The target is a bacterial ribulose-phosphate 3-epimerase.

Target sequence: MITVHVEAEHDVAETLRRIREAGCQAGLALNPATPFEAAIPFLDQIDLLLCMTVVPGFGGQAFMAEVLPKISAAAAYRDQHGLSYHIEVDGGIVTETAGRCGQAGANVMVAGSSTFRAPDMAAAVAQIREA

Starting binder sequence: GDVKIRMFFPRKGNRFTLIATKTYDGRTVEKEITVEVKDPNEDSRRTATLELGDLRLTVTHTVRNGRPSAHVILRQGDNRFEFTFN

Folding the sequences together gives this model.
């Protein structure tokens, strides 16, 4: 799979077409400040929508809960239009924020080792007891 | 090294995929673990484990009354992440 940002300085529609013609699955990424509506022209050409939950290129950022409505909008649009793209989140993903993103409609979660450090161990233990 | 874990939760309950990526010194190592059921209408419980360096992943996929869930345990040294997707 090849994922491109909707904010990139290229013809996004043509790039997505070339990815698919190469036999790859296509993804589209939105930065946190980019509204869901920016993705709409491309949603029938992608297999995955990535909603970034931190600003890319800057480490150690906290999860941005203001992205959750965008995730819900993407899930509602997909269901209303008979589309099938996955919804991915990346940035500040720990047990609690993954649960919130899942409830909003994300089904792909990206967690980095720097984002599941010591503050998350208590939540992880609680999940073990519930399983 | 830095580790990134990409977790695909099934939208329709048949398949769970974890992709672990470790990057160090310009080199990337990737491993995949997949848990899949034959019949999503039958109750089932399947567990798979993956190791990548000091990273240890365990996934338990459960189908109960046609409802899937995935329980993930990630360990790296003293760090632990655990998550259940319903």
């Amino acid at each position: 799979m090849i994922t491109v940002h909707v904010e990139a300085e290229h013809d996004v529609a043509e790039t997505l077409r070339r990815i698919r013609e190469a036999g790859c699955q296509a993804g589209l990424a939105l930065n946190p400040a980019t509204p869901f509506e920016a993705a709409i022209p491309f949603l029938d050409q992608i297999d995955l929508l990535l909603c970034m939950t931190v600003v890319p290129g800057f480490g150690g950022q906290a999860f941005m809960a203001e992205v959750l409505p965008k995730i819900s909008a993407a899930a509602a649009y997909r269901d209303q239009h008979g589309l099938s793209y996955h919804i991915e989140v990346d940035g500040g993903i720990v047990t609690e924020t993954a649960g919130r993103c899942g409830q909003a409609g994300a089904n792909v979660m990206v967690a980095g080792s720097s984002t599941f450090r010591a503050p998350d161990m208590a939540a992880a233990v609680a999940q073990i007891r519930e399983a | 090294g830095d580790v990134k874990i990409r977790m695909f939760f099934p939208r329709k309950g048949n398949r769970f995929t974890l992709i672990a990526t470790k990057t160090y010194d310009g080199r990337t190592v990737e491993k995949e673990i997949t848990v899949e059921v034959k019949d999503p209408n039958e109750d089932s419980r399947r567990t798979a484990t993956l190791e990548l360096g000091d990273l240890r992943l365990t996934v338990t996929h459960t189908v109960r009354n046609g409802r899937p869930s995935a329980h993930v345990i990630l360990r790296q040294g003293d760090n632990r992440f655990e998550f259940t997707f319903n």

All structures and binding effects described here are computed, and none has been measured.

With D2Y/M7L/F83Q/N86Q, computed binding goes down sharply from the starting design. Binder Leu7 keeps its first-strand backbone hydrogen bond to target Met109 but loses methionine's side-chain packing. In the seventh strand, polar Gln83 only grazes the target helix where Phe83 rested against Ala98 and Gly99. Tyr2 gains packing with target Ser113, Gln86 stays unengaged, and the binder shifts. Lost nonpolar contact may contribute, and the starting design remains the current lead.

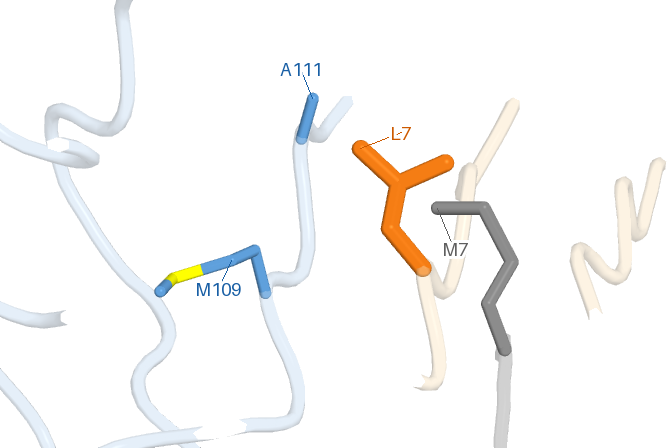
M7L beside target Met109 and Ala111, with the old side chain gray, the new one orange and target residues blue. These views use one predicted model apiece and draw its polar contacts as dashes; a bond that most other predictions lack is treated as absent in the text.

F9N/F83V leaves computed binding about level, and neither replacement is kept. Binder Asn9 gives up packing with target Asn107 and Met109 but preserves the hydrogen bonds to Asn107, which use the binder's backbone and need no ring. As the binder shifts, Val83 finds target Val94 in place of Ala98 and Gly99.

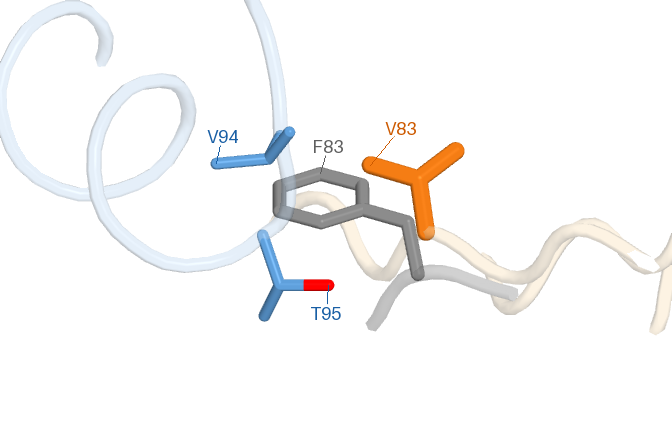
F83V near target Val94 and Thr95, with the old binder laid onto the new pose.

For R6N/F83M, computed binding goes down steeply, and the mutant is dropped. Binder Arg6 had formed a salt bridge with target Glu88 and lain against Val110, a dual role that short, neutral asparagine is unlikely to fill. Met83 also removes the ring from Ala98 and Gly99. The mutant cannot be placed reliably on the target, so its contacts are unknown.

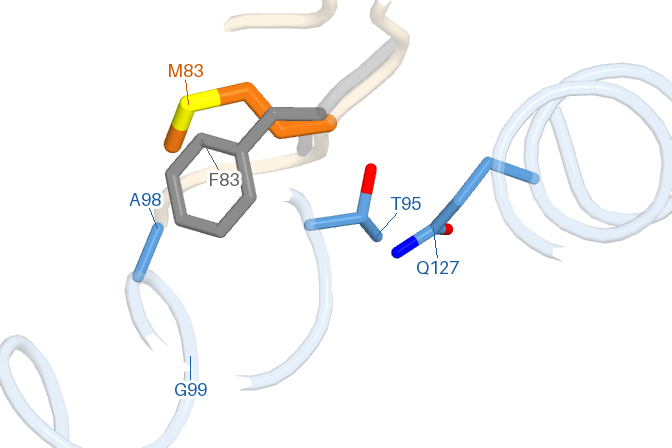
F83M near target Thr95, Ala98 and Gly99, with the mutant laid onto the earlier design's pose.

I5V/R80Y makes computed binding go up and becomes the current lead. Binder Val5 retains the backbone hydrogen bond to target Ala111. In the seventh strand, Tyr80 makes a backbone hydrogen bond with target Phe116, which Arg80 had only brushed. Binder Leu55 and Gln76 also close against Phe116, while Arg11 loses its salt bridge to target Asp79. Better enclosure of the Phe116 ring may explain the gain.

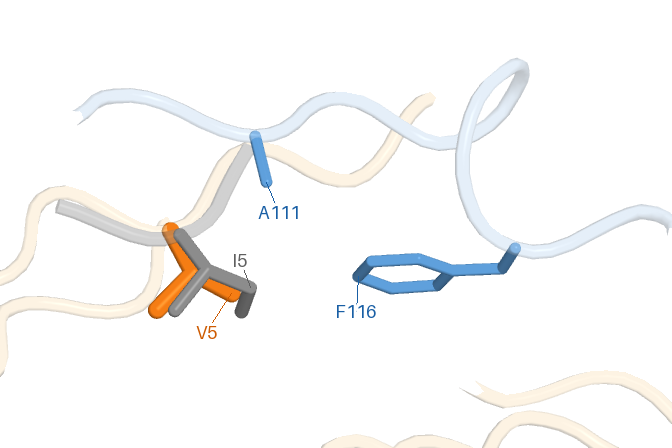
I5V beside target Ala111 and Phe116.

Computed binding goes down with D2G/V3L, which is set aside. Gly2 loses the binder's faint contact with target Ser113, and Leu3 keeps only part of valine's hydrogen bonding to that serine. Leu3 reaches target Phe116, but binder Leu55 and Gln76 no longer do, suggesting that the longer side chain disturbs the fit around the ring.

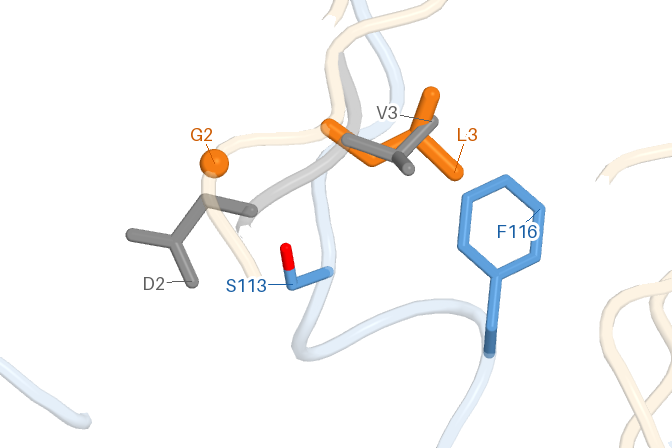
V3L and D2G near target Ser113 and Phe116.

Under K4R/F85N, computed binding goes down, and the current lead stands. Binder Arg4 preserves the salt bridge to target Asp90 but not lysine's packing with Val110. Near the binder's C terminus, small, polar Asn85 loses the hold that Phe85 had on target Asn107 and Met109. Either loss of packing could be responsible.

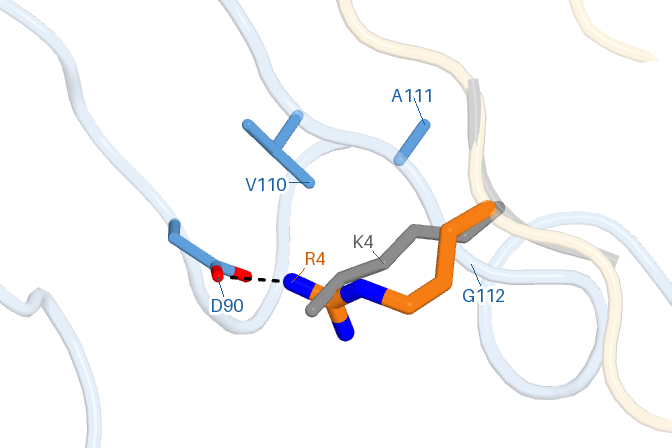
K4R among target Asp90, Val110, Ala111 and Gly112.

Y80M/E82H produces no clear change in computed binding and is not adopted. Binder Met80 lacks the backbone bond to target Phe116, whereas His82 keeps its own to Thr95 and adds packing there. Binder Phe83 gains contact with target Ile93 and Val94 as Phe9 and Leu55 lose packing, so the changes may offset each other.

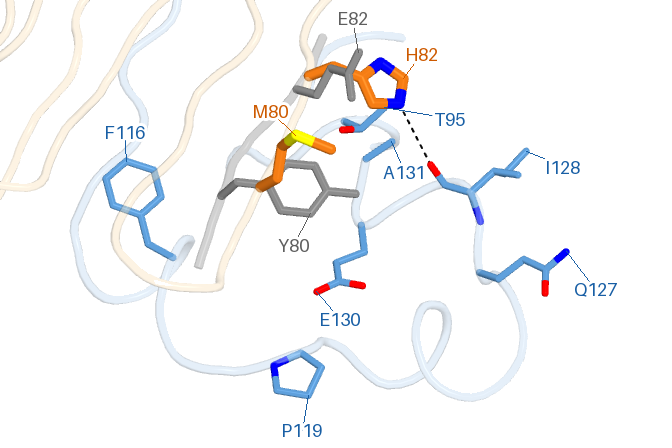
E82H and Y80M with target Thr95, Phe116 and nearby residues including Pro119 and Gln127.

P10D/Q76R sends computed binding up, and both replacements carry forward. Asp10, late in the binder's first strand, lightly contacts target His86 and Asn107, where proline made no lasting contact. Sixth-strand Arg76 lies against target Phe116, as glutamine did. Binder Arg11 regains target Asp79 and meets His86, and Phe81 reaches Thr115, although Lys4 loses its salt bridge and Phe9 its packing. Removing proline may free the neighboring loop, or arginine's charge may suit the Phe116 ring.

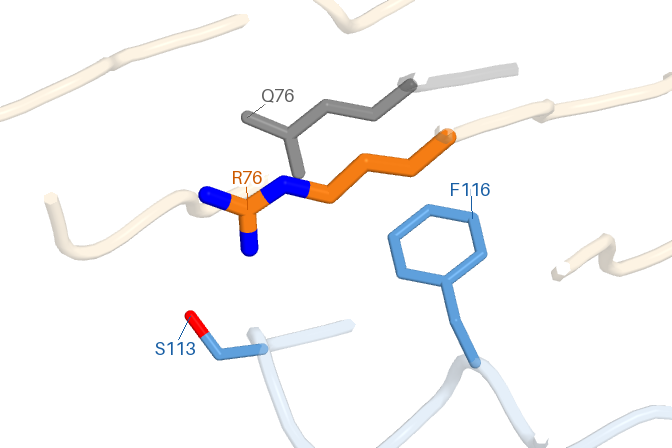
Q76R near target Ser113 and Phe116.

Computed binding holds steady with F9N/D78E, so the current lead is retained. Binder Asn9 again preserves the backbone hydrogen bonds to target Asn107, and binder loop position 78 stays clear of the target with either acid. Binder Lys4 recovers its salt bridge to target Asp90 without evident benefit.

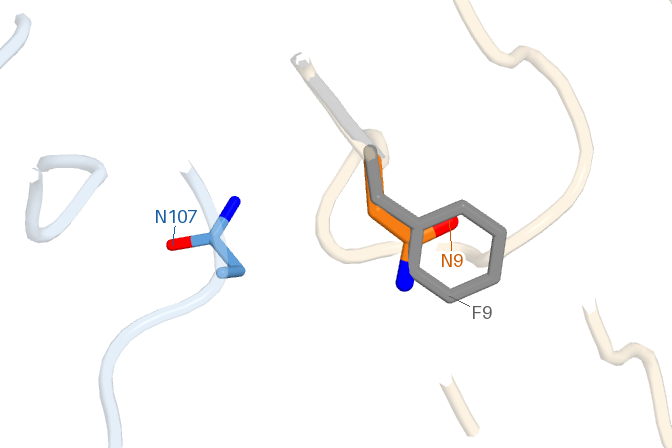
F9N beside target Asn107.

The mutant F8L/F83T shows essentially unchanged computed binding and is not kept. First-strand Leu8 still covers target Val108 but no longer reaches His86, which binder Arg11 also leaves. Thr83 retains target Ala98 while releasing Gly99 and Met109. Smaller side chains appear adequate here while some packing survives.

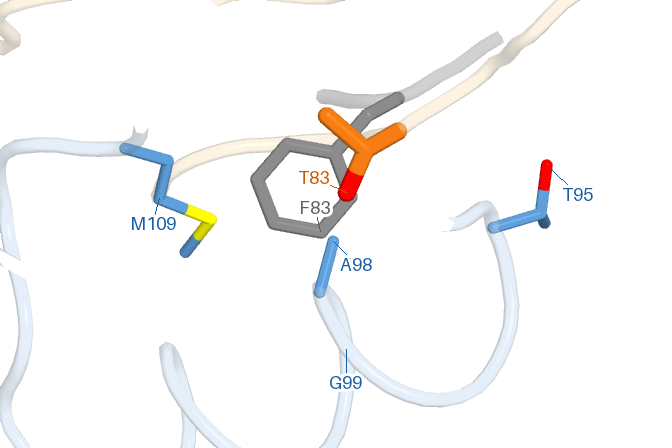
F83T near target Thr95, Ala98, Gly99 and Met109.

With L52F/Y80T, computed binding stays about the same, as does the current lead. Position 52, in the binder's fourth strand, engages the target with neither side chain. Binder Tyr80 has no persistent contact in the current lead, and Thr80 merely skims target Thr95, so little of the interface is altered.

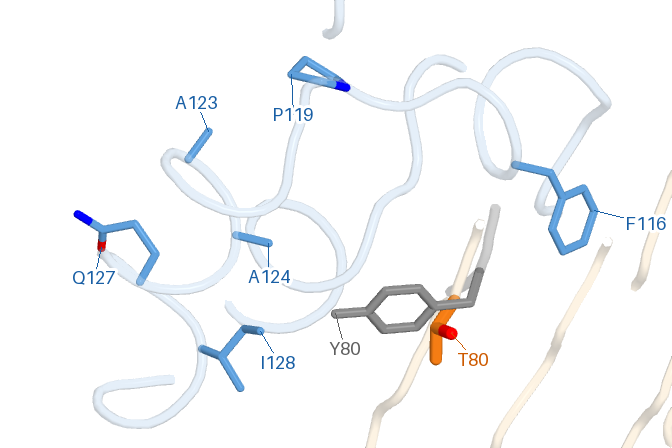
Y80T with target Phe116, Pro119, Ala124 and Gln127.

V3I/R76K has no appreciable effect on computed binding and is not taken forward. Both binder positions contact target Phe116 before and after. Isoleucine preserves valine's branched, nonpolar shape and lysine preserves arginine's length and charge, which probably explains the tolerance.

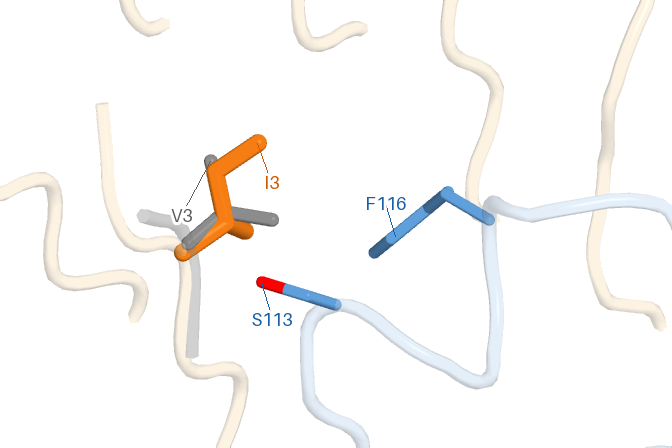
V3I beside target Ser113 and Phe116.

When F8L/L74F is introduced, computed binding goes down, and the mutant is discarded. Binder Leu8 and Arg11 again lose target His86, while Asp2 gains a hydrogen bond to Ser113. Sixth-strand Phe74 contacts target Phe116, as leucine did. Because F8L was tolerated alongside F83T, the bulkier residue at 74 is the likelier cause, though the contacts reveal no clear defect there.

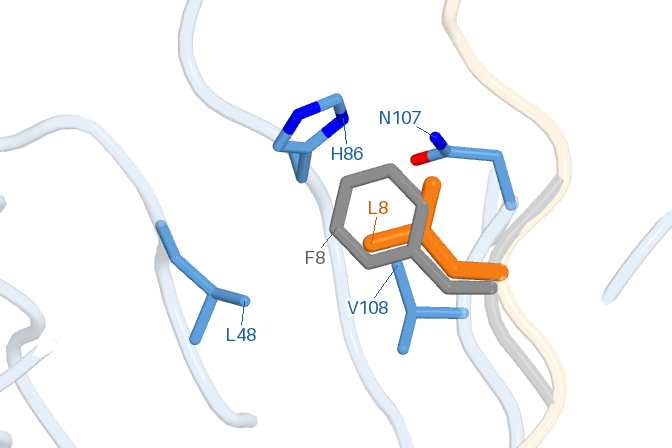
F8L among target Leu48, His86, Asn107 and Val108.

F9Y/F85L takes computed binding down and does not replace the current lead. Binder Tyr9 keeps the backbone bonds to target Asn107. Leu85 still meets Met109 but loses Asn107, and binder Phe81 loses target Ile93, Thr95 and Ala98. The ring at 85 may help seat the seventh strand, although an effect of Tyr9 cannot be excluded.

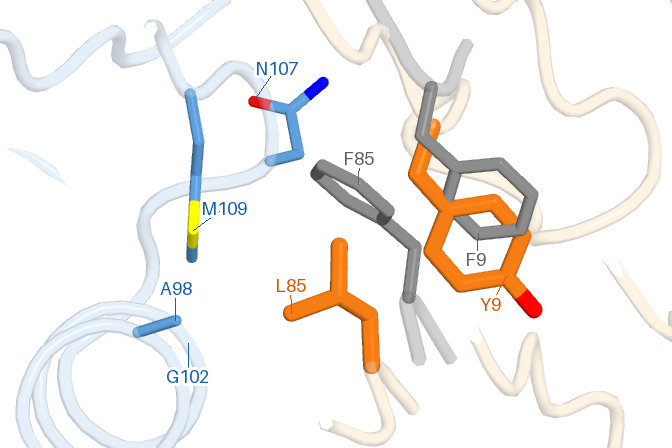
F85L and F9Y near target Ala98, Gly102, Asn107 and Met109.

V3T/D10P drives computed binding far down and is rejected. Binder Thr3 still contacts target Phe116 but presents a hydroxyl in place of a methyl group. Restored Pro10 loses the light contact with target His86 and Asn107, and binder Arg11 leaves Asp79 and His86. Binder Lys4 and Phe9 regain their earlier contacts, largely reversing the pattern seen with P10D/Q76R. Both proline's rigidity and polarity beside the ring are plausible costs.

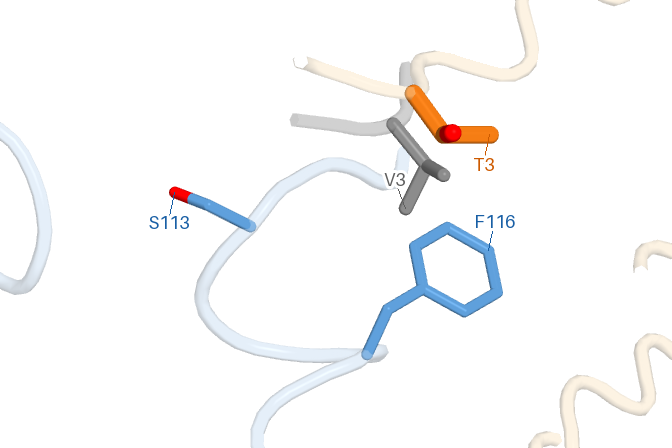
V3T beside target Ser113 and Phe116.

With K12R/K22E/V37D/L57A, computed binding goes up, giving a new current lead. In the binder loop, Arg12 lies against target Ser84 and hydrogen-bonds to its backbone, where lysine had no stable contact. Binder Arg11 leaves target Arg78 and Asp79, shedding a like-charge repulsion along with a salt bridge. Positions 22, 37 and 57, in other binder strands, stay off the target, so any contribution from them is presumably indirect.

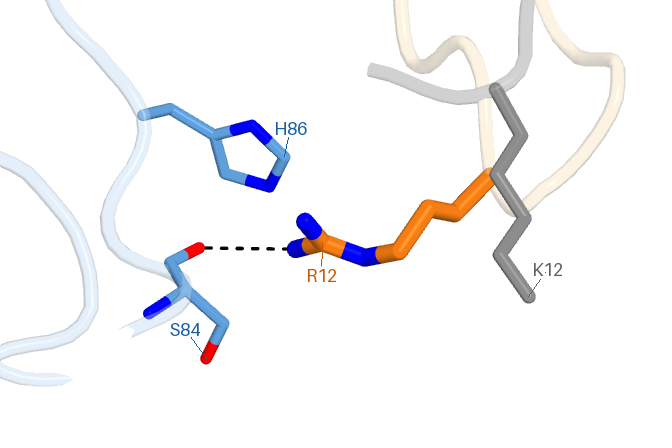
K12R near target Ser84 and His86.

Computed binding goes down for K4I/M7L/R76I/F85W, and none of these replacements is kept. Binder Ile4 only grazes target Val110, against which lysine had rested, and Leu7 again loses side-chain contact with Met109. Ile76 maintains contact with target Phe116. Trp85 adds packing with target Asn107 and a hydrogen bond to the Ala106 backbone, so the weaker first-strand packing may outweigh these additions.

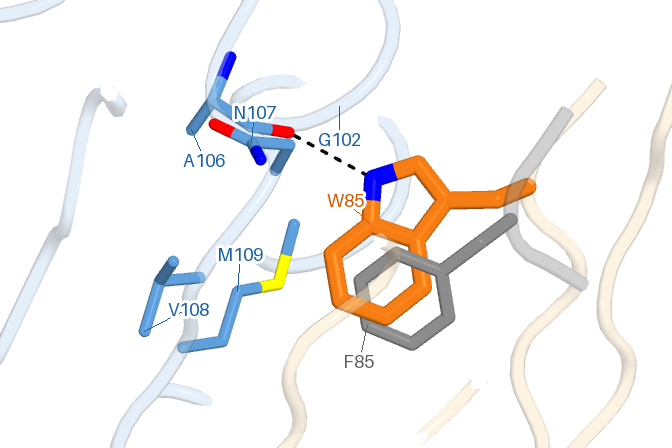
F85W near target Gly102, Ala106, Asn107 and Met109.

R12K/F83V leaves computed binding much as it was, and the current lead stays. Binder Lys12 loses target Ser84, Val83 keeps Ala98 but not Gly99 or Met109, and Phe81 gains target Ile93. This result cautions against crediting the previous gain to Arg12 alone.

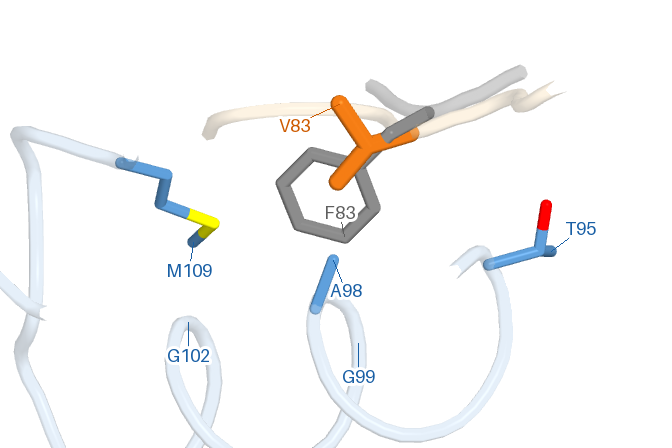
F83V near target Thr95, Ala98, Gly99 and Met109.

For V5R/E82D, computed binding goes down heavily, and the mutant is not retained. Binder Val5 had bonded to the target Ala111 backbone and nestled against Phe116, while the Glu82 backbone had bonded to Thr95. No dependable bound arrangement emerges for the mutant. A long, charged arginine probably fits poorly in valine's nonpolar site, but aspartate's weaker preference for strands could also matter.

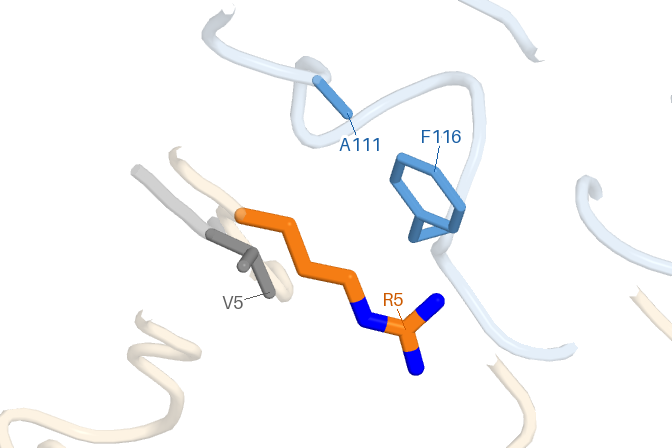
V5R near target Ala111 and Phe116.

The best design overall carries I5V/P10D/K12R/K22E/V37D/L57A/Q76R/R80Y. Its computed binding is far above that of the starting design, and its interface is predicted with confidence.

Final binder sequence: GDVKVRMFFDRRGNRFTLIATETYDGRTVEKEITVEDKDPNEDSRRTATLELGDLRATVTHTVRNGRPSAHVILRRGDNYFEFTFN

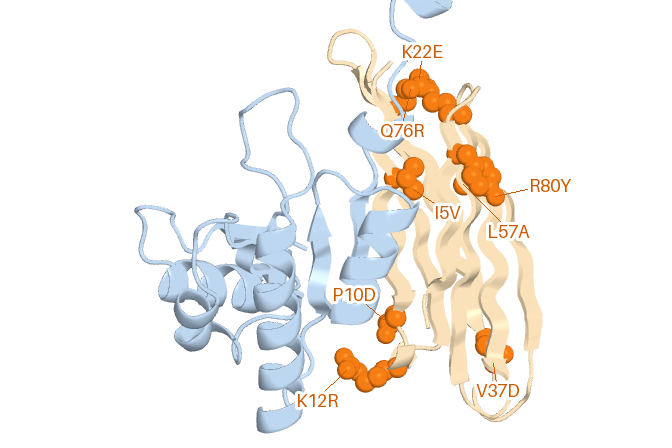
The final complex, with the target pale blue, the binder pale orange and side chains that differ from the start as orange spheres.

The predictions favor a binder whose first strand pairs with the target's, through backbone bonds from positions 5, 7 and 9 to target Ala111, Met109 and Asn107. Along that strand, they favor lysine at 4 against Val110, a small nonpolar residue at 5, arginine at 6 for Glu88, methionine at 7 against Met109, and phenylalanine or leucine at 8 over Val108. Position 9 tolerates asparagine, and aspartate appears preferable to proline at 10.

Target Phe116 is best surrounded in the models by binder positions 3, 5, 55, 74, 76 and 79, with valine or isoleucine at 3, leucine at 55 and 74, and arginine or lysine at 76. On the seventh strand, the favored arrangement has Phe81 against target Val94, Thr95, Ala98 and Thr115, the backbone of 82 bonded to Thr95, and Phe85 against Met109. Position 83 covers Ala98 with phenylalanine, valine or threonine, while 80 accepts varied side chains.

The predictions argue against charge at binder position 5, polarity at 3, extra bulk at 74, and replacing Lys4, Arg6, Met7 or Phe85. Because every mutant combines replacements, these preferences are inferences from recurring patterns and modelled contacts.